The target is an ACT domain-containing protein from Mycobacteriaceae.

Target sequence: MERCEPHALTVEFDSSDHTQTLLRFAADLHRRRITITALSFTVPATERVRIDAEFIATGRQALTAQRTLQGRIGVLRTALRVPV

Starting nanobody, numbered sequentially along the chain: DVQLVESGGGLVQAGGSLRLSCAASGFFYYELHMYWGRQAPGKGREWVSDIDLVFGGTYYASSVKGRFTISRDNAKNTLYLQMNNLKPEDTALYYCVKSGFADYGYVQVWGQGTQVTVSS

Predicted structure:
């Protein structure tokens, strides 16, 4: 039985619609029933969005979420991390 | 708990160099950034240089680019700022900041700062 554990997912986007990007990110995690526990949303440049999210999920849910985001138009890179 | 301690400040003549250190102790679940900021007398705080602990990039304010170099020794959990070709306008209290997720929350921890004074 897989346990739910804290994960962190960092995603950078090439997007000029910053708010829509945040809404779509949250919807992607919500659809997978992932509980977001912390989030940092920053716009380091006009066409760059960075989201750092901490959430509770199984390893399988977290990997699926990462893979889903990696396939979205405008995603530049992702990093998925788990507690050591 | 997380603590940051800066060192390496002092008095230096214009054109000189200093190396600042920021020793970090304590625990984050997930590290995100470490950066150097500074505050000159009578002015607001200014971001100086940032290191991204997730993807590894380094970034600099335009006023210091080419003169300052940020680096980190992960084994010692210590952030450095090499400052070359110092100018009187670099005179400030330099402080480091570390951000990350801890106890399911976003946290920033600030050091007390180390004074840098550049004389002409």
């Amino acid at each position: 039985m897989e346990r739910c554990e804290p994960h962190a997912l960092t995603v950078e986007f090439d997007s000029s619609d910053h708010t829509q990007t945040l809404l779509r990110f949250a919807a992607d995690l919500h659809r997978r029933r992932i509980t977001i526990t912390a989030l940092s949303f920053t716009v380091p440049a006009t066409e760059r969005v960075r989201i750092d999210a901490e959430f509770i999920a199984t390893g399988r849910q977290a990997l699926t979420a990462q893979r889903t985001l990696q396939g979205r138009i405008g995603v530049l890179r992702t990093a998925l991390r788990v507690p050591v | 708990d997380v603590q940051l301690v800066e060192s390496g400040g002092g008095l230096v003549q214009a054109g000189g160099s200093l190396r600042l250190s920021c020793a970090a102790s304590g625990f984050f679940y997930y590290e995100l950034h470490m950066y150097w900021g500074r505050q000159a007398p009578g002015k607001g705080r200014e971001w100086v240089s940032d290191i991204d602990l997730v993807f590894g990039g380094t970034y600099y304010a335009s006023s210091v680019k080419g003169r300052f170099t940020i680096s980190r020794d992960n084994a010692k959990n210590t952030l450095y700022l090499q400052m070359n070709n110092l100018k009187p306008e670099d005179t400030a209290l330099y402080y480091c900041v570390k951000s990350g997720f801890a106890d399911y929350g976003y946290v920033q921890v600030w050091g007390q700062g180390t004074q840098v004074t550049v004389s002409s």

All structures and binding effects described here are predicted by computation, and none is measured in the laboratory.

## Trial 1: Y29F/D52F

The Y29F/D52F variant scores below the starting design. Originally, binder Tyr29 in CDR1 only grazes target Glu54, while binder Asp52 in CDR2 forms a salt bridge with target Arg50, close to the like-charged Glu12. The variant cannot be placed reliably on the target. Losing the bridge may outweigh any relief from repulsion, although neither substitution is tested alone.

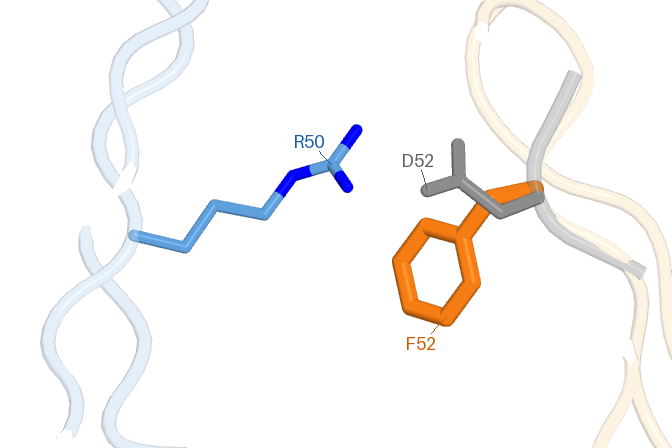
D52F near target Arg50, with the variant laid onto the earlier pose, the old side chain gray, the new one orange and the target residue blue. Each close-up shows one of several predicted models, with close polar atoms joined by dashes; the description keeps to bonds found in a majority of the models.

## Trial 2: Y30V/F101M

With Y30V/F101M, predicted affinity falls. Binder Tyr30 hydrogen-bonds to the backbone of target Pro6 and lies against His7, Ala8, Arg81 and Val82. In CDR3, Phe101 covers target Ala8, Ala38, Asp52, Ala53 and Glu54. The new contacts are uncertain, but removing either broad ring could leave the target's strands poorly covered.

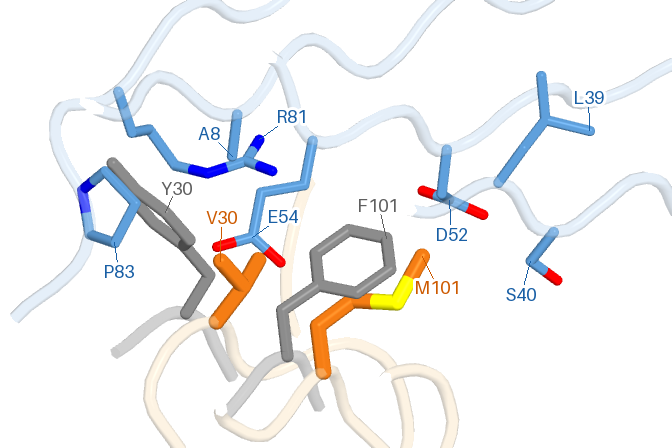
Y30V and F101M among target Ala8, Leu39, Asp52, Glu54 and Arg81.

## Trial 3: Y30N/F55K

Y30N/F55K is predicted to bind worse. Besides Tyr30, it removes the CDR2 residue Phe55, which rests on target Thr10, Glu12, Arg77, Thr78 and Ala79. No dependable binding mode emerges. A short amide and a flexible cation are probably poor replacements for aromatic surfaces, though their effects cannot be separated.

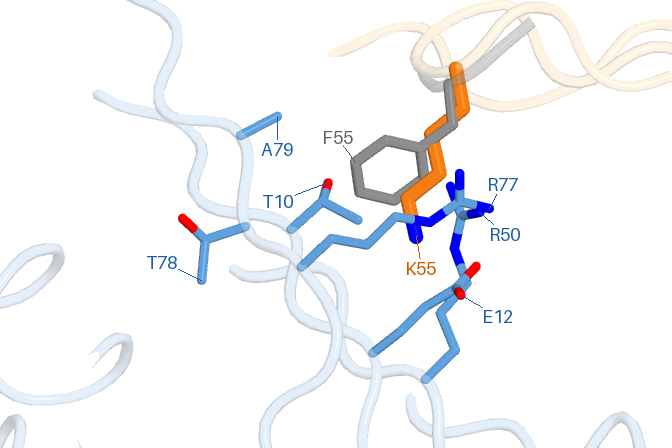
F55K overlaid on the earlier pose, near target Thr10, Glu12, Arg50 and Arg77.

## Trial 4: Y30Q/Y104V

Y30Q/Y104V also scores below the start, and its placement is uncertain. Binder Tyr104 has no persistent target contact, so the loss of the Tyr30 ring is the likelier cause. An effect of Val104 on the shape of CDR3 remains possible.

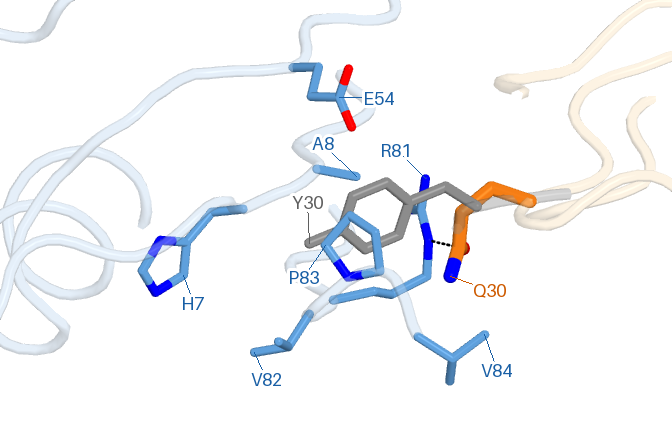
Y30Q beside target His7, Ala8, Arg81 and Val82.

## Trial 5: V54D/F55D

Predicted affinity falls with V54D/F55D. Binder Val54 and Phe55 both lie against target Thr10, and the variant with two aspartates finds no clear fit. Although target arginines are nearby, the cost of stripping water from adjacent carboxylates, with target Glu12 close by, may exceed any attraction.

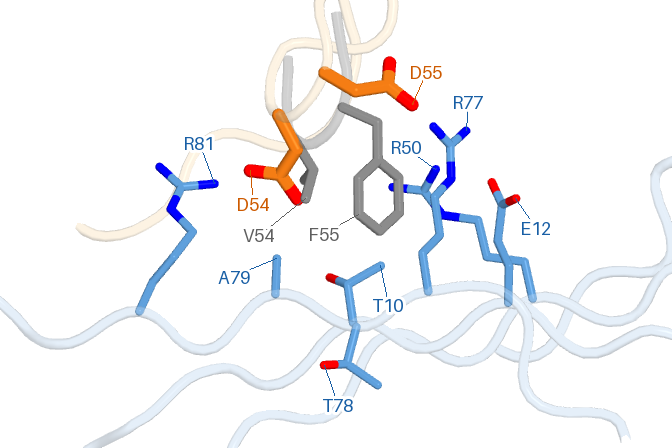
V54D and F55D overlaid on the earlier pose, near target Thr10, Glu12, Arg50 and Arg77.

## Trial 6: F55D/Y59W

F55D/Y59W is predicted to bind worse. Binder Tyr59 only brushes target Arg77, and the variant's contacts cannot be assigned reliably. If losing Phe55 is the main cost, a larger ring at this peripheral position does not repay it.

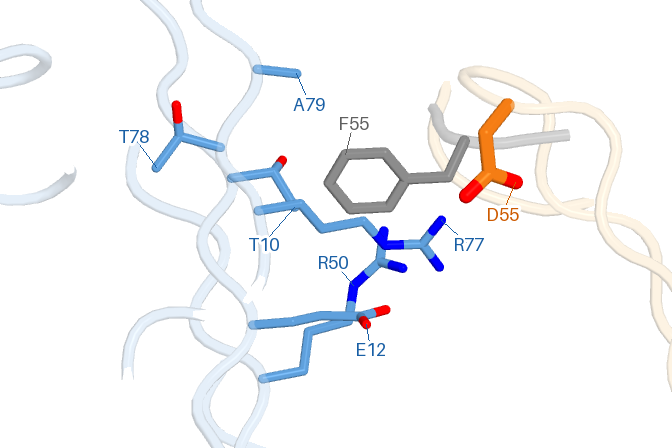
F55D overlaid on the earlier pose, beside target Glu12, Arg77, Thr78 and Ala79.

## Trial 7: F55H

The single substitution F55H scores below the start, isolating the effect of position 55. Histidine keeps a flat ring but is smaller and more polar. Its placement is unresolved, yet the result suggests that the target patch around Thr10 and Ala79 favors a hydrophobic face.

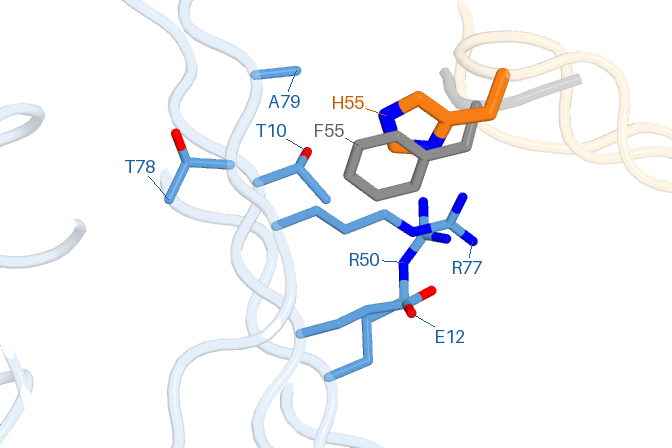
F55H overlaid on the earlier pose, with target Thr10, Glu12, Arg77 and Ala79.

## Trial 8: F55Q

Predicted affinity likewise falls with F55Q, which yields no trustworthy geometry. Glutamine offers hydrogen bonds but presumably cannot reproduce the phenyl ring's packing, a reading that also fits histidine, lysine and aspartate here. The starting sequence remains the working design.

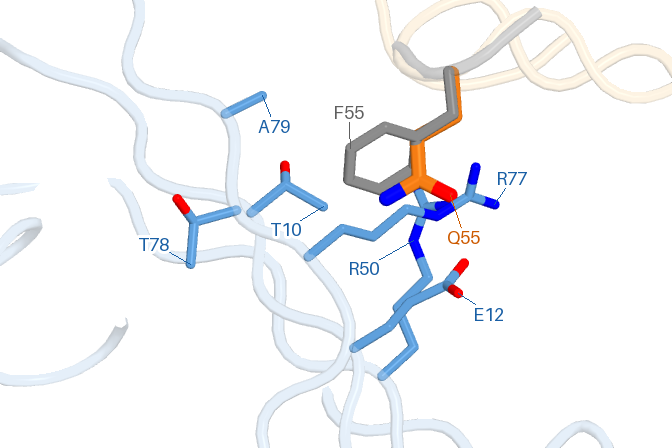
F55Q overlaid on the earlier pose, with target Thr10, Arg77, Thr78 and Ala79.

## Trial 9: Y29R

Y29R is predicted to bind far better and becomes the working design. Where tyrosine scarcely reached target Glu54, binder Arg29 forms a salt bridge with it and also leans on target Pro6. Elsewhere, binder Phe101 gains contact with target Leu39. Arginine probably suits this site because its long stem supplies packing while its charged tip reaches the carboxylate.

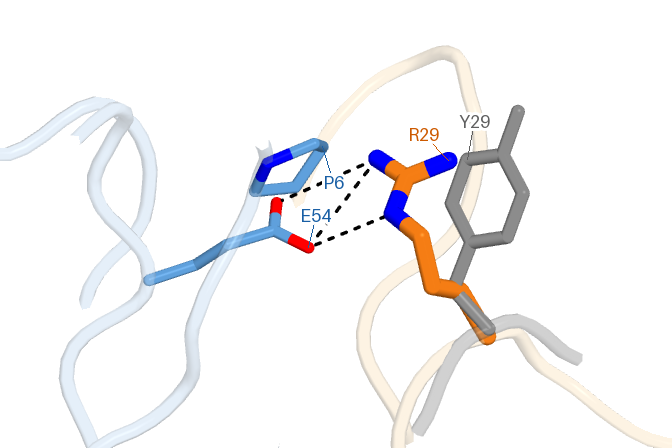
Y29R with target Pro6 and Glu54.

## Trial 10: F101Y

F101Y scores far below the new working design. Binder Phe101 sits among target Ala8, Ala38, Leu39, Asp52, Ala53 and Glu54, and adding one hydroxyl leaves the binding mode undefined. The site may be too tight for that group, or may bury it without a suitable hydrogen-bond partner.

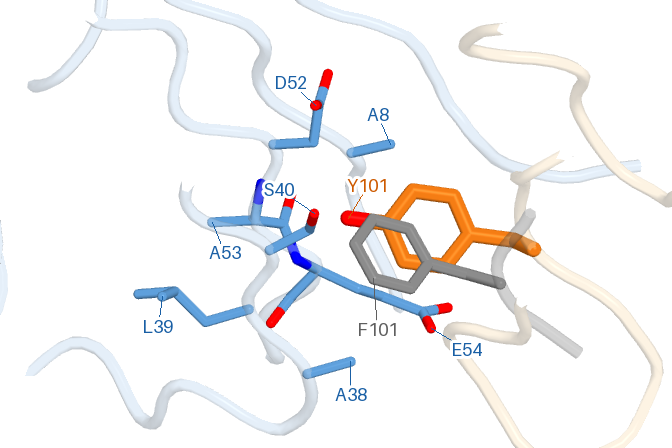
F101Y among target Ala38, Leu39, Asp52, Ala53 and Glu54.

## Trial 11: V54S

With V54S, predicted affinity falls sharply. In the working design, binder Val54 touches target Thr10 and Arg50, whereas the serine variant has no reliable placement. Together with the earlier aspartate variant, this suggests that even a small nonpolar contact matters here.

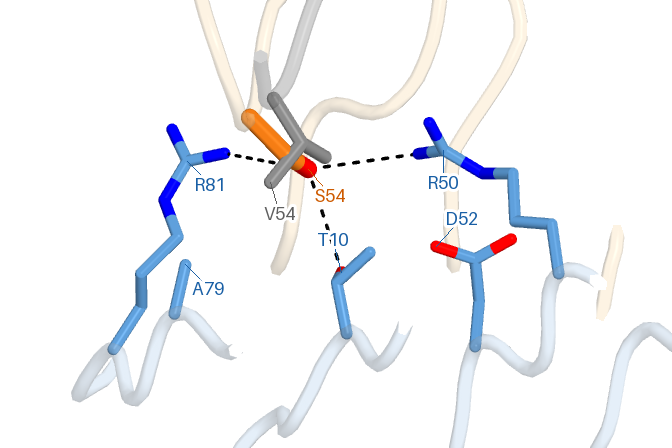
V54S near target Thr10, Arg50 and Ala79.

## Trial 12: Y30A/Y106N

Y30A/Y106N is predicted to bind far worse. Binder Tyr30 now spans target Pro6, His7, Ala8, Glu54, Arg81 and Val82, while Tyr106 in CDR3 rests on target Ser40. The new arrangement is uncertain. Alanine could hardly fill so broad a site, but Asn106 may share responsibility.

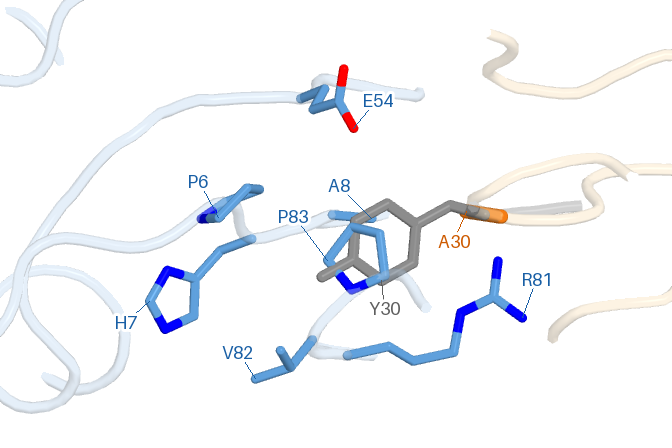
Y30A among target Pro6, His7, Ala8, Arg81 and Val82.

## Trial 13: Y30F/V107I

Predicted affinity rises with Y30F/V107I, and both substitutions join Arg29 in the working design. Binder Phe30 gives up the hydrogen bond to target Pro6 but keeps the ring's packing and extends it to Pro83. Binder Arg29 also reaches Pro83, while binder Phe101 loses contact with target Ala8.

The ring at position 30 thus appears to matter more than the hydroxyl. Neither valine nor isoleucine at binder position 107 touches the target consistently, although an indirect contribution cannot be excluded.

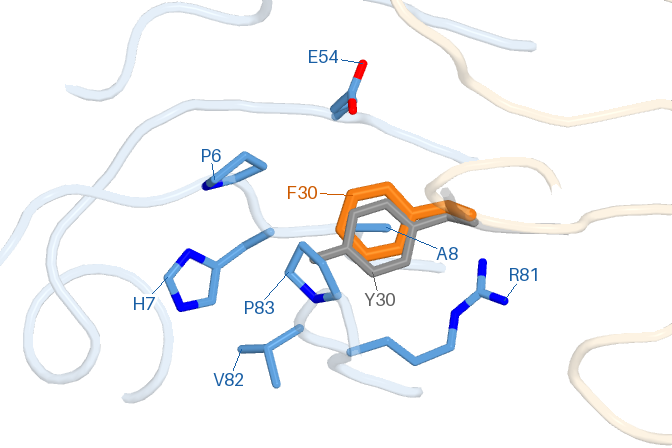
Y30F among target Pro6, His7, Arg81, Val82 and Pro83.

## Trial 14: E31K/L32V

E31K/L32V scores far below the working design. Binder Lys31 retains the backbone hydrogen bond to target Arg81, and binder Val32 still touches target Asp52, though Phe101 in CDR3 loses target Leu39. These contacts do not readily explain so large a drop. Reversing a charge near Arg81, or reshaping CDR1 with a β-branched residue, might contribute.

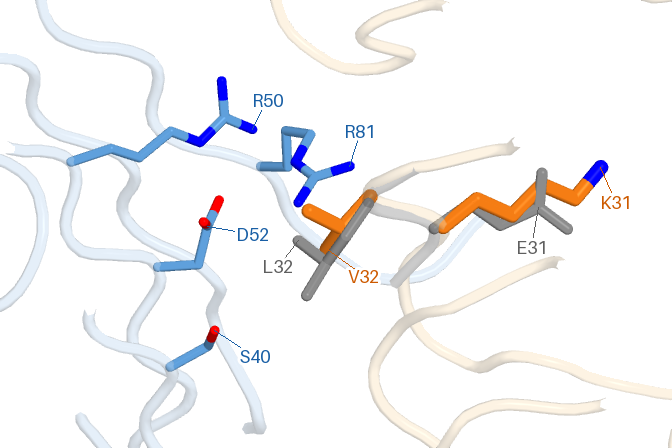
E31K and L32V with target Ser40, Arg50, Asp52 and Arg81.

## Trial 15: F30L

Predicted affinity falls steeply with F30L. Binder Phe30 bridges the target segments Pro6–Ala8 and Arg81–Pro83, and the leucine variant cannot be positioned with confidence. Hydrophobicity alone therefore seems insufficient, and a preference for a broad, flat ring fits every variant at this position.

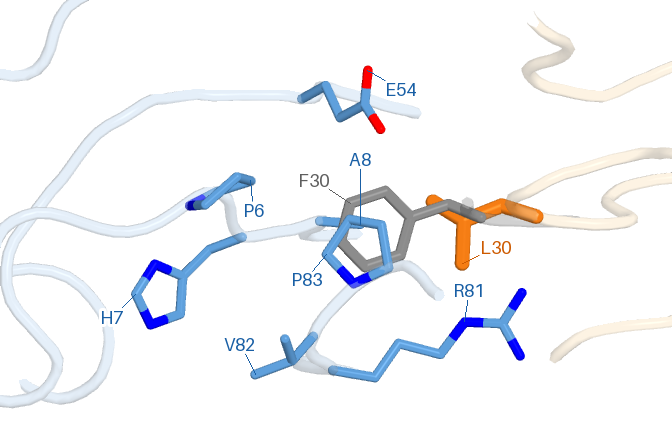
F30L among target Pro6, Ala8, Glu54, Arg81 and Pro83.

## Trial 16: R29L/Y106R

R29L/Y106R is predicted to bind worse and is not retained. Binder Leu29 preserves packing against target Pro6 and Pro83 but cannot form the salt bridge to Glu54. Binder Arg106 merely skims target Ala38 and Ser40, where tyrosine lay against Ser40, and binder Phe101 again loses target Leu39. Any of these losses could contribute.

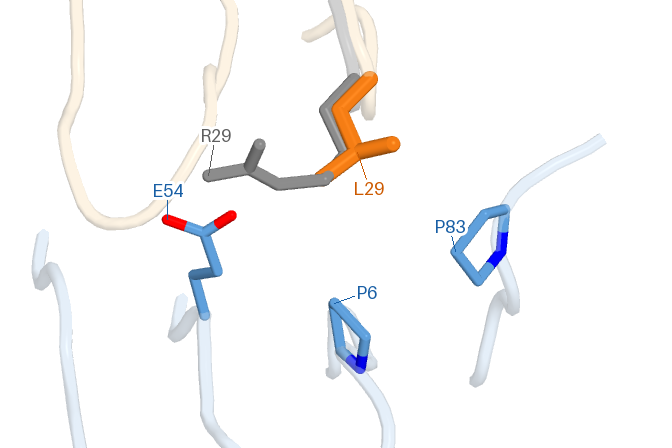
R29L with target Pro6, Glu54 and Pro83.

## The resulting design and the target's preferences

The best variant in the series carries Y29R/Y30F/V107I. It is predicted to bind far better than the start, with a confidently modelled interface.

Final sequence: DVQLVESGGGLVQAGGSLRLSCAASGFFRFELHMYWGRQAPGKGREWVSDIDLVFGGTYYASSVKGRFTISRDNAKNTLYLQMNNLKPEDTALYYCVKSGFADYGYIQVWGQGTQVTVSS

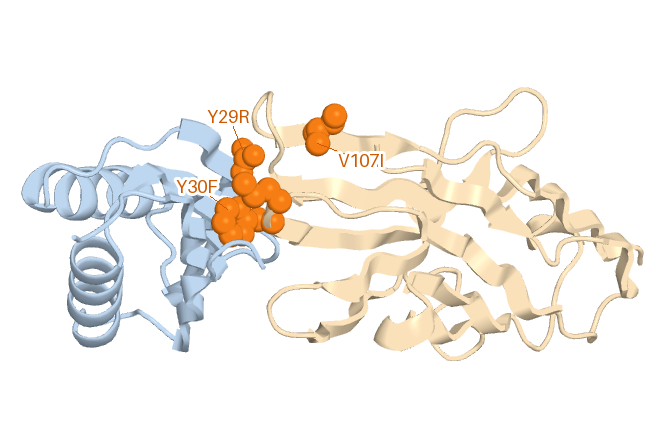
The whole final complex, with the target pale blue, the binder pale orange and side chains that differ from the start as orange spheres.

The predictions favor a binder that covers the target's strands with a phenylalanine from each CDR. Phe30 lies between target Pro6–Ala8 and Arg81–Pro83, Phe55 over target Thr10, Glu12, Arg50 and Arg77–Ala79, and Phe101 against target Ala38, Leu39 and Asp52–Glu54. Beside these rings, single substitutions support arginine at binder position 29, paired with target Glu54, and nonpolar valine at position 54, against target Thr10. Evidence from paired substitutions more tentatively favors keeping binder Glu31, Leu32 and Tyr106, along with the salt bridge from binder Asp52 to target Arg50.

The predictions disfavor nonaromatic residues at binder position 30 and polar or charged ones at 54 and 55. Even close relatives are best avoided at the three ring positions: leucine at 30, histidine at 55 and tyrosine at 101 each lower predicted affinity.